# Designing an antibody Fv against a helix-turn-helix protein

The target is a DNA-binding helix-turn-helix protein from the Terrabacteria group, possibly just one domain of it.

Target sequence: MNKEEWYMKLGNSLFQARRKSGLSQEAVAEKLGVSRQTVSKWETDETVPDICQSKKMAVFYNMTLDDLIDFDLEQNKIQEIIEKRMNLWKKN

Starting Fv, with heavy (HC) and light (LC) chains each numbered sequentially: VH: EVQLVQSGAEVKKPGASVKVSCEASGYTFTDYEINWVRQATGQGPEWMGWMNPEYDLAGYAQKFQGRVTLTGDTSISTAYMELSSLRSEDTAVYYCARGPSTESRSNDTGLTLWGRGTLVTVSS VL: DIVMTQSPSILSASVGDRVTITCRASQTVSSLLAWYQQKPAEAPKLLIYKASNLESGVPSRFSGSGSGTEFTLTISSLQPDDFGIYYCQQYFFSPYNFGQGTKVEIK

In silico complex, binder last:
């Protein structure tokens, strides 16, 4: 897996985890002491949060750091399983 | 015309469950989140939760956690709200409402499009 | 939970009056606040989002202002079509609570 693929998944993982937590970008920014634009840049893969910021977000979202980083990957695996089952259903 | 079409009124007994449908028409169902809001007679609206049909992701108000399930069926552009263990205080009009884009990072909008509501009456 | 408190609960006004409704949050919601109008037997209708942005198709006599914990909805010249109940809603963090409502009555 190249770095570009990993970074694209990180931003989506941060976005989806935040949405699940019910916090706005503004709310996360306030909790971390950063600007909303900083959070937005993380979620679009323009910049990457440091390890401390990432750990704080994981705590805020009530999940492990691994779950936070891989959140989009886990959602993609679930979607792939659903699509395979739906395609199998359609062929029958 | 862009609209949300909800299923008809329901009468239920305490302890039962109800499942309200909300069909999106005139726009792409997976482009927007669906929120669910209820309103008892003479009361203000009460936000229940949201569902993102693109990522199959849902969030709930803590008050309803464990009793409410929000789902969608993309093949028929329809969102569902299921409320279990009904009580008389669950008697209300239940609305589905279109929220922000499913891809939106910022929460820049409110609930832009509402269904007409579904009356759910819970009585013994 | 963030509690949204509106004032006044009931507002009686004449056509042509300038009307101001206040919404107070129990903690900061930044600018993530919407205003809705609800007429009898209808669903709420979005008027203002992000505290001050007018939703498409809403008359320009409606305006919103504020940030943090204090917000106002203003109707610059009240029209007969404007009576009803007005609600604010915060979407800063879940649950995205509404205010209890302000009923605007025509004298």
């Amino acid at each position: 897996m190249n770095k570009e693929e990993w970074y694209m998944k990180l931003g989506n993982s941060l976005f989806q985890a935040r949405r699940k937590s019910g916090l706005s970008q503004e709310a996360v920014a306030e909790k971390l002491g950063v600007s909303r634009q900083t959070v937005s840049k993380w979620e679009t893969d323009e910049t990457v949060p440091d390890i401390c910021q990432s750990k704080k977000m994981a705590v805020f979202y009530n999940m492990t750091l691994d779950d936070l980083i891989d959140f989009d990957l886990e959602q993609n695996k679930i979607q792939e399983i659903i699509e395979k089952r739906m395609n199998l259903w359609k062929k029958n | 015309e862009v609209q949300l079409v909800q299923s008809g009124a329901e009468v239920k007994k305490p302890g039962a469950s109800v499942k309200v449908s909300c069909e999106a028409s005139g726009y792409t169902f997976t482009d927007y989140e669906i929120n669910w809001v209820r309103q008892a007679t003479g009361q203000g609206p009460e936000w229940m939760g949201w569902m993102n049909p693109e990522y199959d992701l849902a969030g709930y108000a803590q008050k309803f956690q464990g009793r409410v399930t929000l789902t969608g069926d993309t093949s028929i552009s329809t969102a569902y709200m299921e409320l279990s263990s009904l009580r008389s205080e669950d008697t209300a009009v239940y609305y589905c409402a279109r929220g922000p884009s499913t891809e939106s990072r910022s929460n820049d909008t409110g609930l832009t499009l509402w269904g007409r509501g579904t009356l759910v009456t819970v009585s013994s | 939970d963030i509690v949204m408190t509106q004032s006044p609960s009931i507002l009686s006004a004449s056509v042509g009056d300038r009307v101001t409704i206040t919404c107070r949050a129990s903690q900061t919601v930044s600018s993530l606040l919407a205003w809705y109008q609800q007429k009898p037997a209808e669903a709420p209708k979005l008027l203002i989002y992000k505290a001050s942005n007018l939703e498409s198709g809403v008359p320009s006599r409606f305006s919103g202002s504020g940030s943090g914990t204090e917000f106002t909805l203003t109707i610059s010249s009240l029209q007969p079509d404007d009576f009803g109940i007005y609600y604010c809603q915060q979407y800063f963090f879940s649950p995205y609570n509404f205010g209890q409502g302000t009923k605007v009555e025509i004298k």

All structures and binding outcomes here are computed predictions, not measurements.

## The CDR3 loops

The first candidate, LC Phe92→Leu, is predicted to diminish binding sharply. The phenylalanine lies against target Glu26 and Ala27 while its backbone hydrogen-bonds to target Ser24. With leucine, no reliable bound arrangement emerges. A broad, flat ring may be needed to seat this loop.

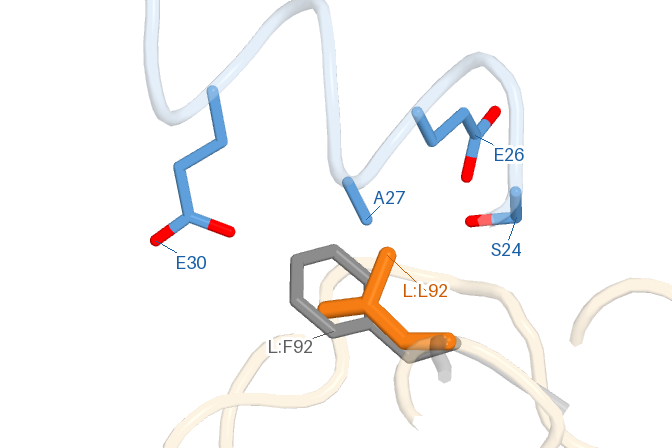
LC Phe92→Leu beside target Ser24, Glu26, Ala27 and Glu30, with the old side chain gray, the new one orange and target residues blue. The close-ups each come from a single predicted structure, whose polar contacts are dashed; some don't hold up in repeat predictions, and the text doesn't count them.

HC Arg105→Ser comes out behind in the prediction. The arginine hydrogen-bonds to target Asn12 and the backbone of Glu43, rests on Phe15, and bonds to Arg18 through its own backbone. Serine only grazes target Gln25, probably lacking the reach to span that network. The starting sequence remains the working design.

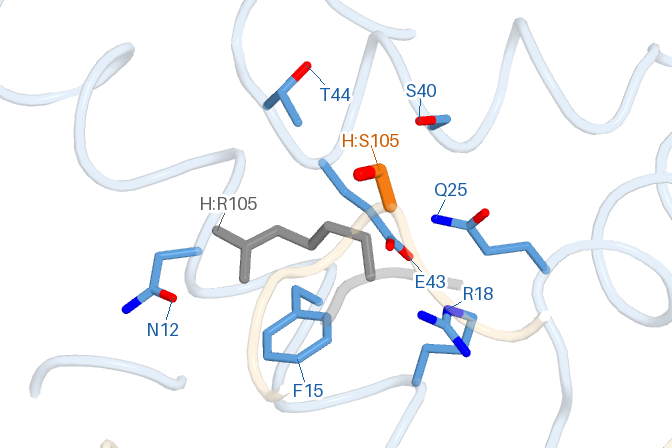
HC Arg105→Ser with target Asn12, Phe15, Arg18, Gln25 and Glu43.

## CDR-H2 and the target's helices

With HC Asp56→Tyr, the modelled interaction gets stronger. Aspartate hardly reaches target Gln75, whereas tyrosine settles against Gln79 and Ile82. Its ring likely covers nonpolar helix surface that a short, charged side chain cannot use. Tyr56 joins the working design.

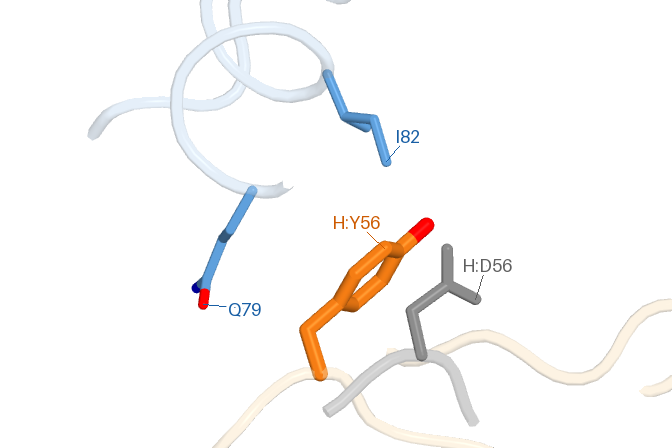
HC Asp56→Tyr with target Gln79 and Ile82.

HC Asn52→Leu outperforms that design in silico and is carried forward too. Asparagine has no lasting target contact, while leucine meets target Phe15, a natural hydrophobic partner. Nearby, the HC Tyr55 backbone gains a hydrogen bond to target Gln75, and HC Tyr56 extends to Glu83 and Met86. The improved packing seems to outweigh a lost hydrogen bond between LC Tyr96 and target Arg19.

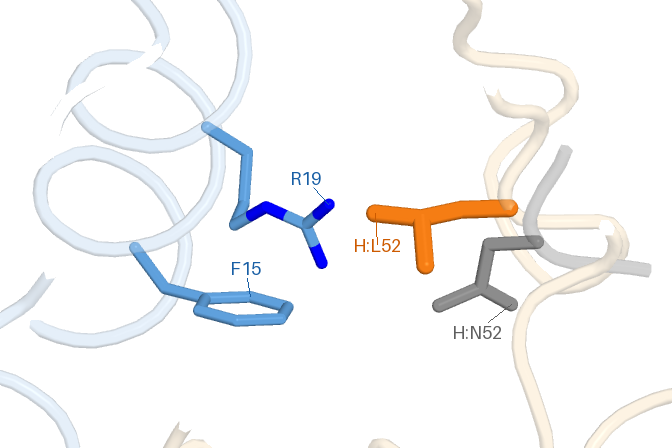
HC Asn52→Leu with target Phe15 and Arg19.

## CDR-L1 at target Glu26

LC Leu32→Arg is expected to hurt badly. Leucine packs against target Glu26, so arginine might seem to offer a salt bridge. Instead it finds no stable partner, and the Fv docks differently. The spot may call for snug packing more than an opposite charge.

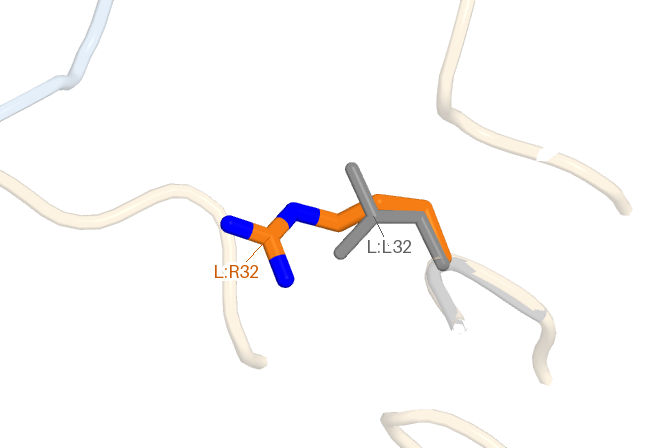
LC Leu32→Arg, with the old binder overlaid on the new pose.

## Along CDR-H2

The modelled interaction gets weaker with HC Glu54→Asp. Either acid only brushes target Gln79, but HC Tyr56 loses its contact with target Met86. A subtle loop shift is possible, though position 54's own contacts do not explain the result.

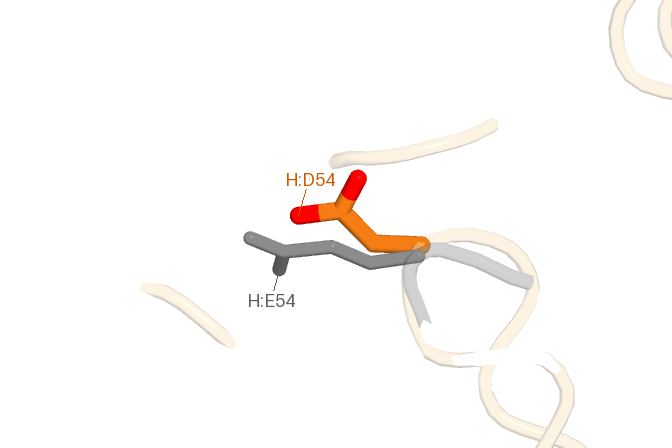
HC Glu54→Asp, with no target residue near enough to draw.

The next candidate combines HC Tyr55→Trp, HC Tyr56→Ile and HC Ser106→Ala, and underperforms in silico. Tryptophan keeps the contacts with target Phe15 and Gln16, adds packing on Asn12 and Gln75, and hydrogen-bonds to Asp72. Isoleucine, however, gives up tyrosine's hold on target Gln79, Ile82, Glu83 and Met86. HC position 106 stays marginal either way. Losing Tyr56 is a plausible cause, but the substitutions cannot be judged separately.

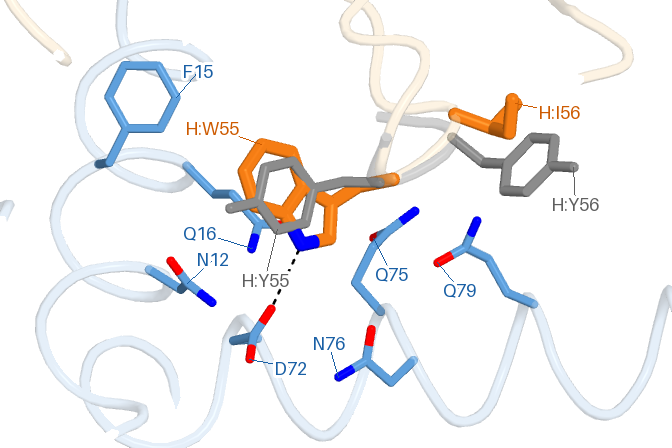
HC Tyr55→Trp and Tyr56→Ile with target Asn12, Phe15, Gln16, Asp72, Gln75 and Gln79.

## Around target Arg19 and Gly22

LC Tyr96→Arg is predicted to diminish binding. Tyrosine hydrogen-bonds to the backbone of target Gly22, while arginine puts a positive charge beside target Arg19, where repulsion is likely. HC Arg105 also loses its bonds to the backbone of target Gly11 and Glu43.

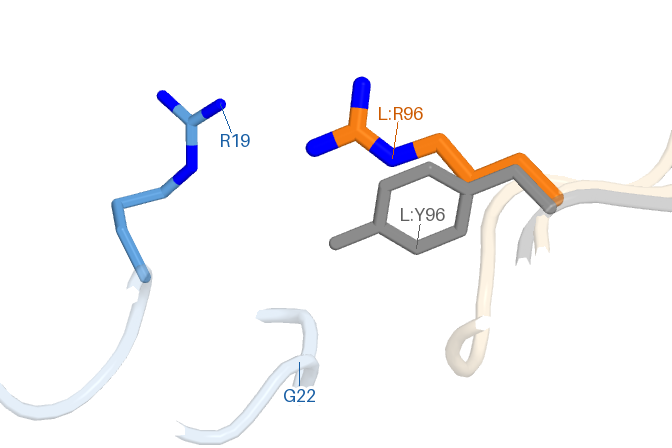
LC Tyr96→Arg with target Arg19 and Gly22.

Together, HC Glu54→Ile, HC Leu57→Val and LC Ser94→Leu come out far behind in the prediction. Ile54, like glutamate, merely skims target Gln79. Val57 keeps target Gln16 but trades Phe71 for Lys20 and Gln75. LC Leu94 retains the backbone bond to target Gly22 and adds contact with Ser21. Elsewhere, HC Tyr56 loses target Gln75 and Met86, and HC Ala58 loses its backbone bond to Lys20. CDR-H2 may sit less well, though no single substitution can be blamed.

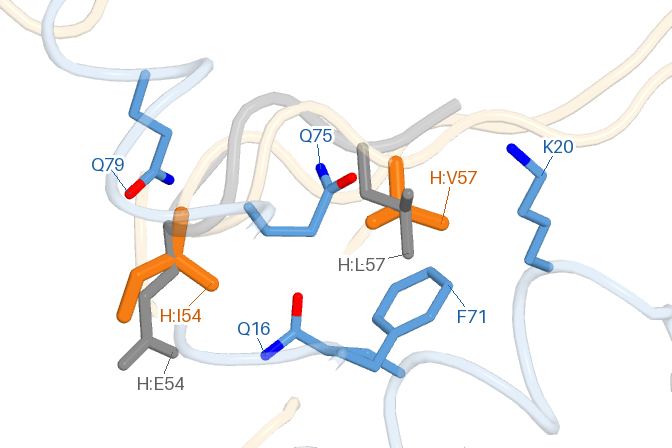
HC Leu57→Val and Glu54→Ile with target Gln16, Lys20, Phe71, Gln75 and Gln79.

The combination of HC Trp50→Tyr, HC Tyr55→Phe and LC Phe93→Glu is predicted to boost binding, and all three enter the working design. Tryptophan lies on target Arg19 and Lys20; tyrosine keeps the Arg19 packing and adds a hydrogen bond to its backbone. Phe55 preserves its predecessor's contacts. LC Glu93 largely lets go of target Leu23, and the bond from HC Ala58 to target Lys20 disappears. Tyr50's new bond is an appealing explanation, but it is not tested alone.

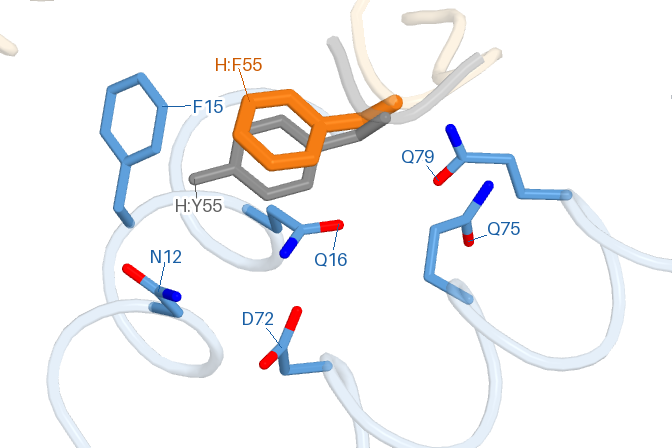
HC Tyr55→Phe with target Asn12, Phe15, Gln16, Asp72, Gln75 and Gln79.

With HC Glu33→Arg, HC Tyr56→Asp and LC Glu93→Ser, the modelled interaction gets much weaker, and no dependable pose is found. Glu33 forms a salt bridge with target Arg19, which arginine would turn into a meeting of like charges. Asp56 removes the ring covering target Gln79, Ile82 and Met86, while LC Glu93 has little contact to lose. Either HC change could contribute.

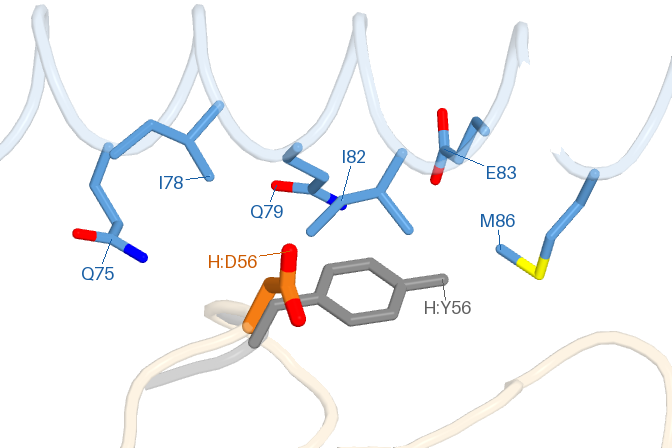
HC Tyr56→Asp, overlaid on the earlier design's pose, with target Gln75, Gln79, Ile82 and Met86.

## The patch at target Phe15

HC Leu52→Gly is expected to hurt. In the working design, leucine nestles against target Phe15 and Arg19; glycine makes no persistent contact. HC Phe55 also slips off Phe15, and both it and HC Tyr56 lose their backbone bonds to target Gln75. As the comparison with asparagine suggests, leucine probably both fills space and supports the loop.

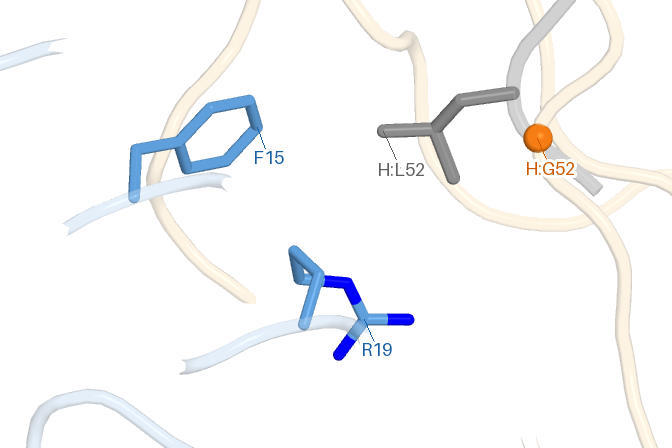
HC Leu52→Gly with target Phe15 and Arg19.

## The light chain along target Gly22 to Glu30

A candidate carrying LC Thr28→Asn, LC Leu32→Ala and LC Tyr96→Thr underperforms by a wide margin in silico. Asn28 turns a faint contact with target Glu30 into a hydrogen bond. But Ala32 scarcely reaches target Glu26, and Thr96 loses tyrosine's bond and packing at Gly22. HC contacts with target Arg18, Phe71 and Ile82 fade too. Shrinking the side chains at 32 and 96 may loosen the whole fit, though their individual effects are unknown.

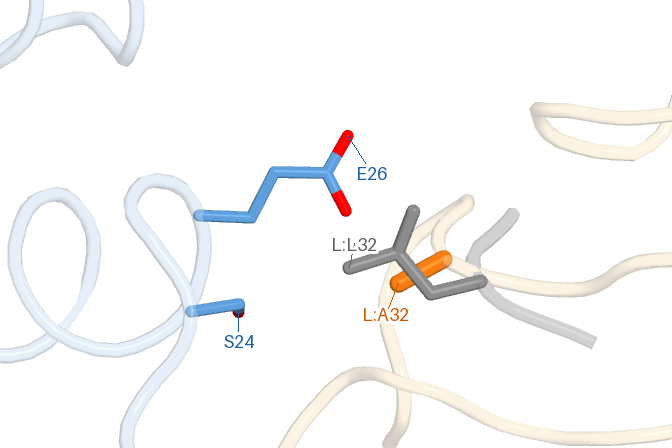
LC Leu32→Ala with target Ser24 and Glu26.

HC Phe55→Tyr, LC Phe92→Tyr and LC Glu93→Ser together leave predicted binding about level, so the working design stays. HC Tyr55 makes the same contacts as phenylalanine, and LC position 93 remains peripheral. LC Tyr92 keeps the contacts with target Ser24, Glu26 and Ala27 and adds a hydrogen bond to Glu30. Set against the leucine result, this suggests that the ring is what matters at 92.

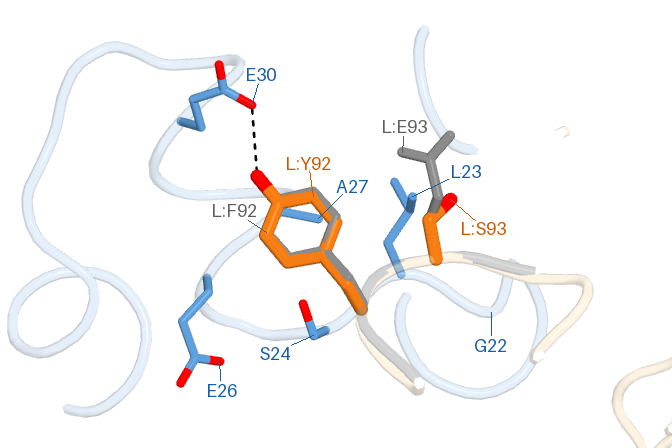
LC Phe92→Tyr and Glu93→Ser with target Gly22, Leu23, Ser24, Glu26, Ala27 and Glu30.

LC Tyr91→Val makes little difference in the prediction and is not adopted. Both residues only graze target Ser24, so this ring, unlike its neighbor at 92, appears to contribute little.

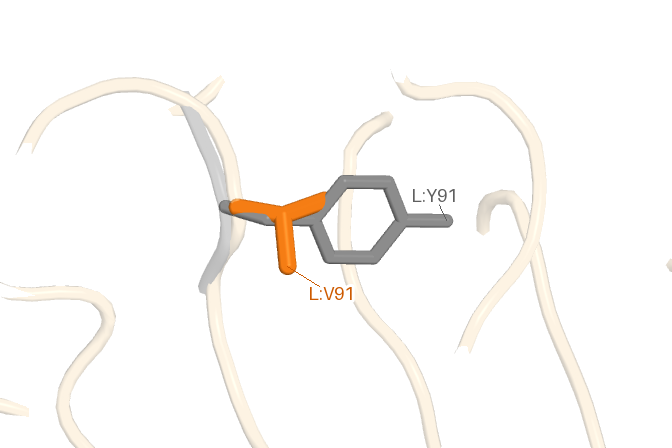
LC Tyr91→Val, with no target residue near enough to draw.

## What this target wants from a binder

The best design carries HC Trp50→Tyr, Asn52→Leu, Tyr55→Phe and Asp56→Tyr, plus LC Phe93→Glu. It comes out far ahead of the start in the prediction, with a confidently modelled interface.

Final sequence: VH: EVQLVQSGAEVKKPGASVKVSCEASGYTFTDYEINWVRQATGQGPEWMGYMLPEFYLAGYAQKFQGRVTLTGDTSISTAYMELSSLRSEDTAVYYCARGPSTESRSNDTGLTLWGRGTLVTVSS VL: DIVMTQSPSILSASVGDRVTITCRASQTVSSLLAWYQQKPAEAPKLLIYKASNLESGVPSRFSGSGSGTEFTLTISSLQPDDFGIYYCQQYFESPYNFGQGTKVEIK

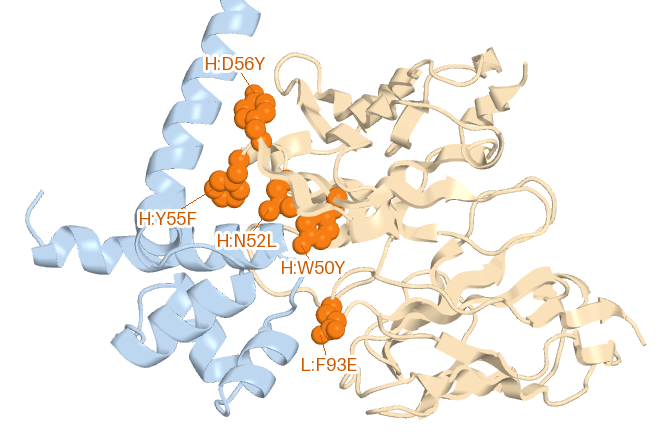
The final complex, with the target pale blue, the binder pale orange and the side chains changed from the start as orange spheres.

On the heavy chain, the predictions favor hydrophobic cover for the target's helices. That means leucine at HC 52 and phenylalanine or tyrosine at HC 55 against target Phe15, and tyrosine at HC 56 across target Gln79, Ile82 and Met86. HC Leu57 adds contact with target Phe71, while the long HC Arg105 links target Asn12, Arg18 and Glu43. Target Arg19 is met by acidic HC Glu33 and by HC Tyr50, although neither is tested alone.

On the light chain, they favor an aromatic ring at LC 92 and leucine at LC 32 against target Glu26, with LC Tyr96 and the backbone of LC Ser94 bonding to target Gly22. LC positions 91 and 93 look more tolerant.

The predictions argue against placing positive charge near target Arg19, using arginine at LC 32, shortening HC Glu54, or shrinking the side chains that carry the interface. An extra hydrogen bond is not expected to help much if packing is lost along the way.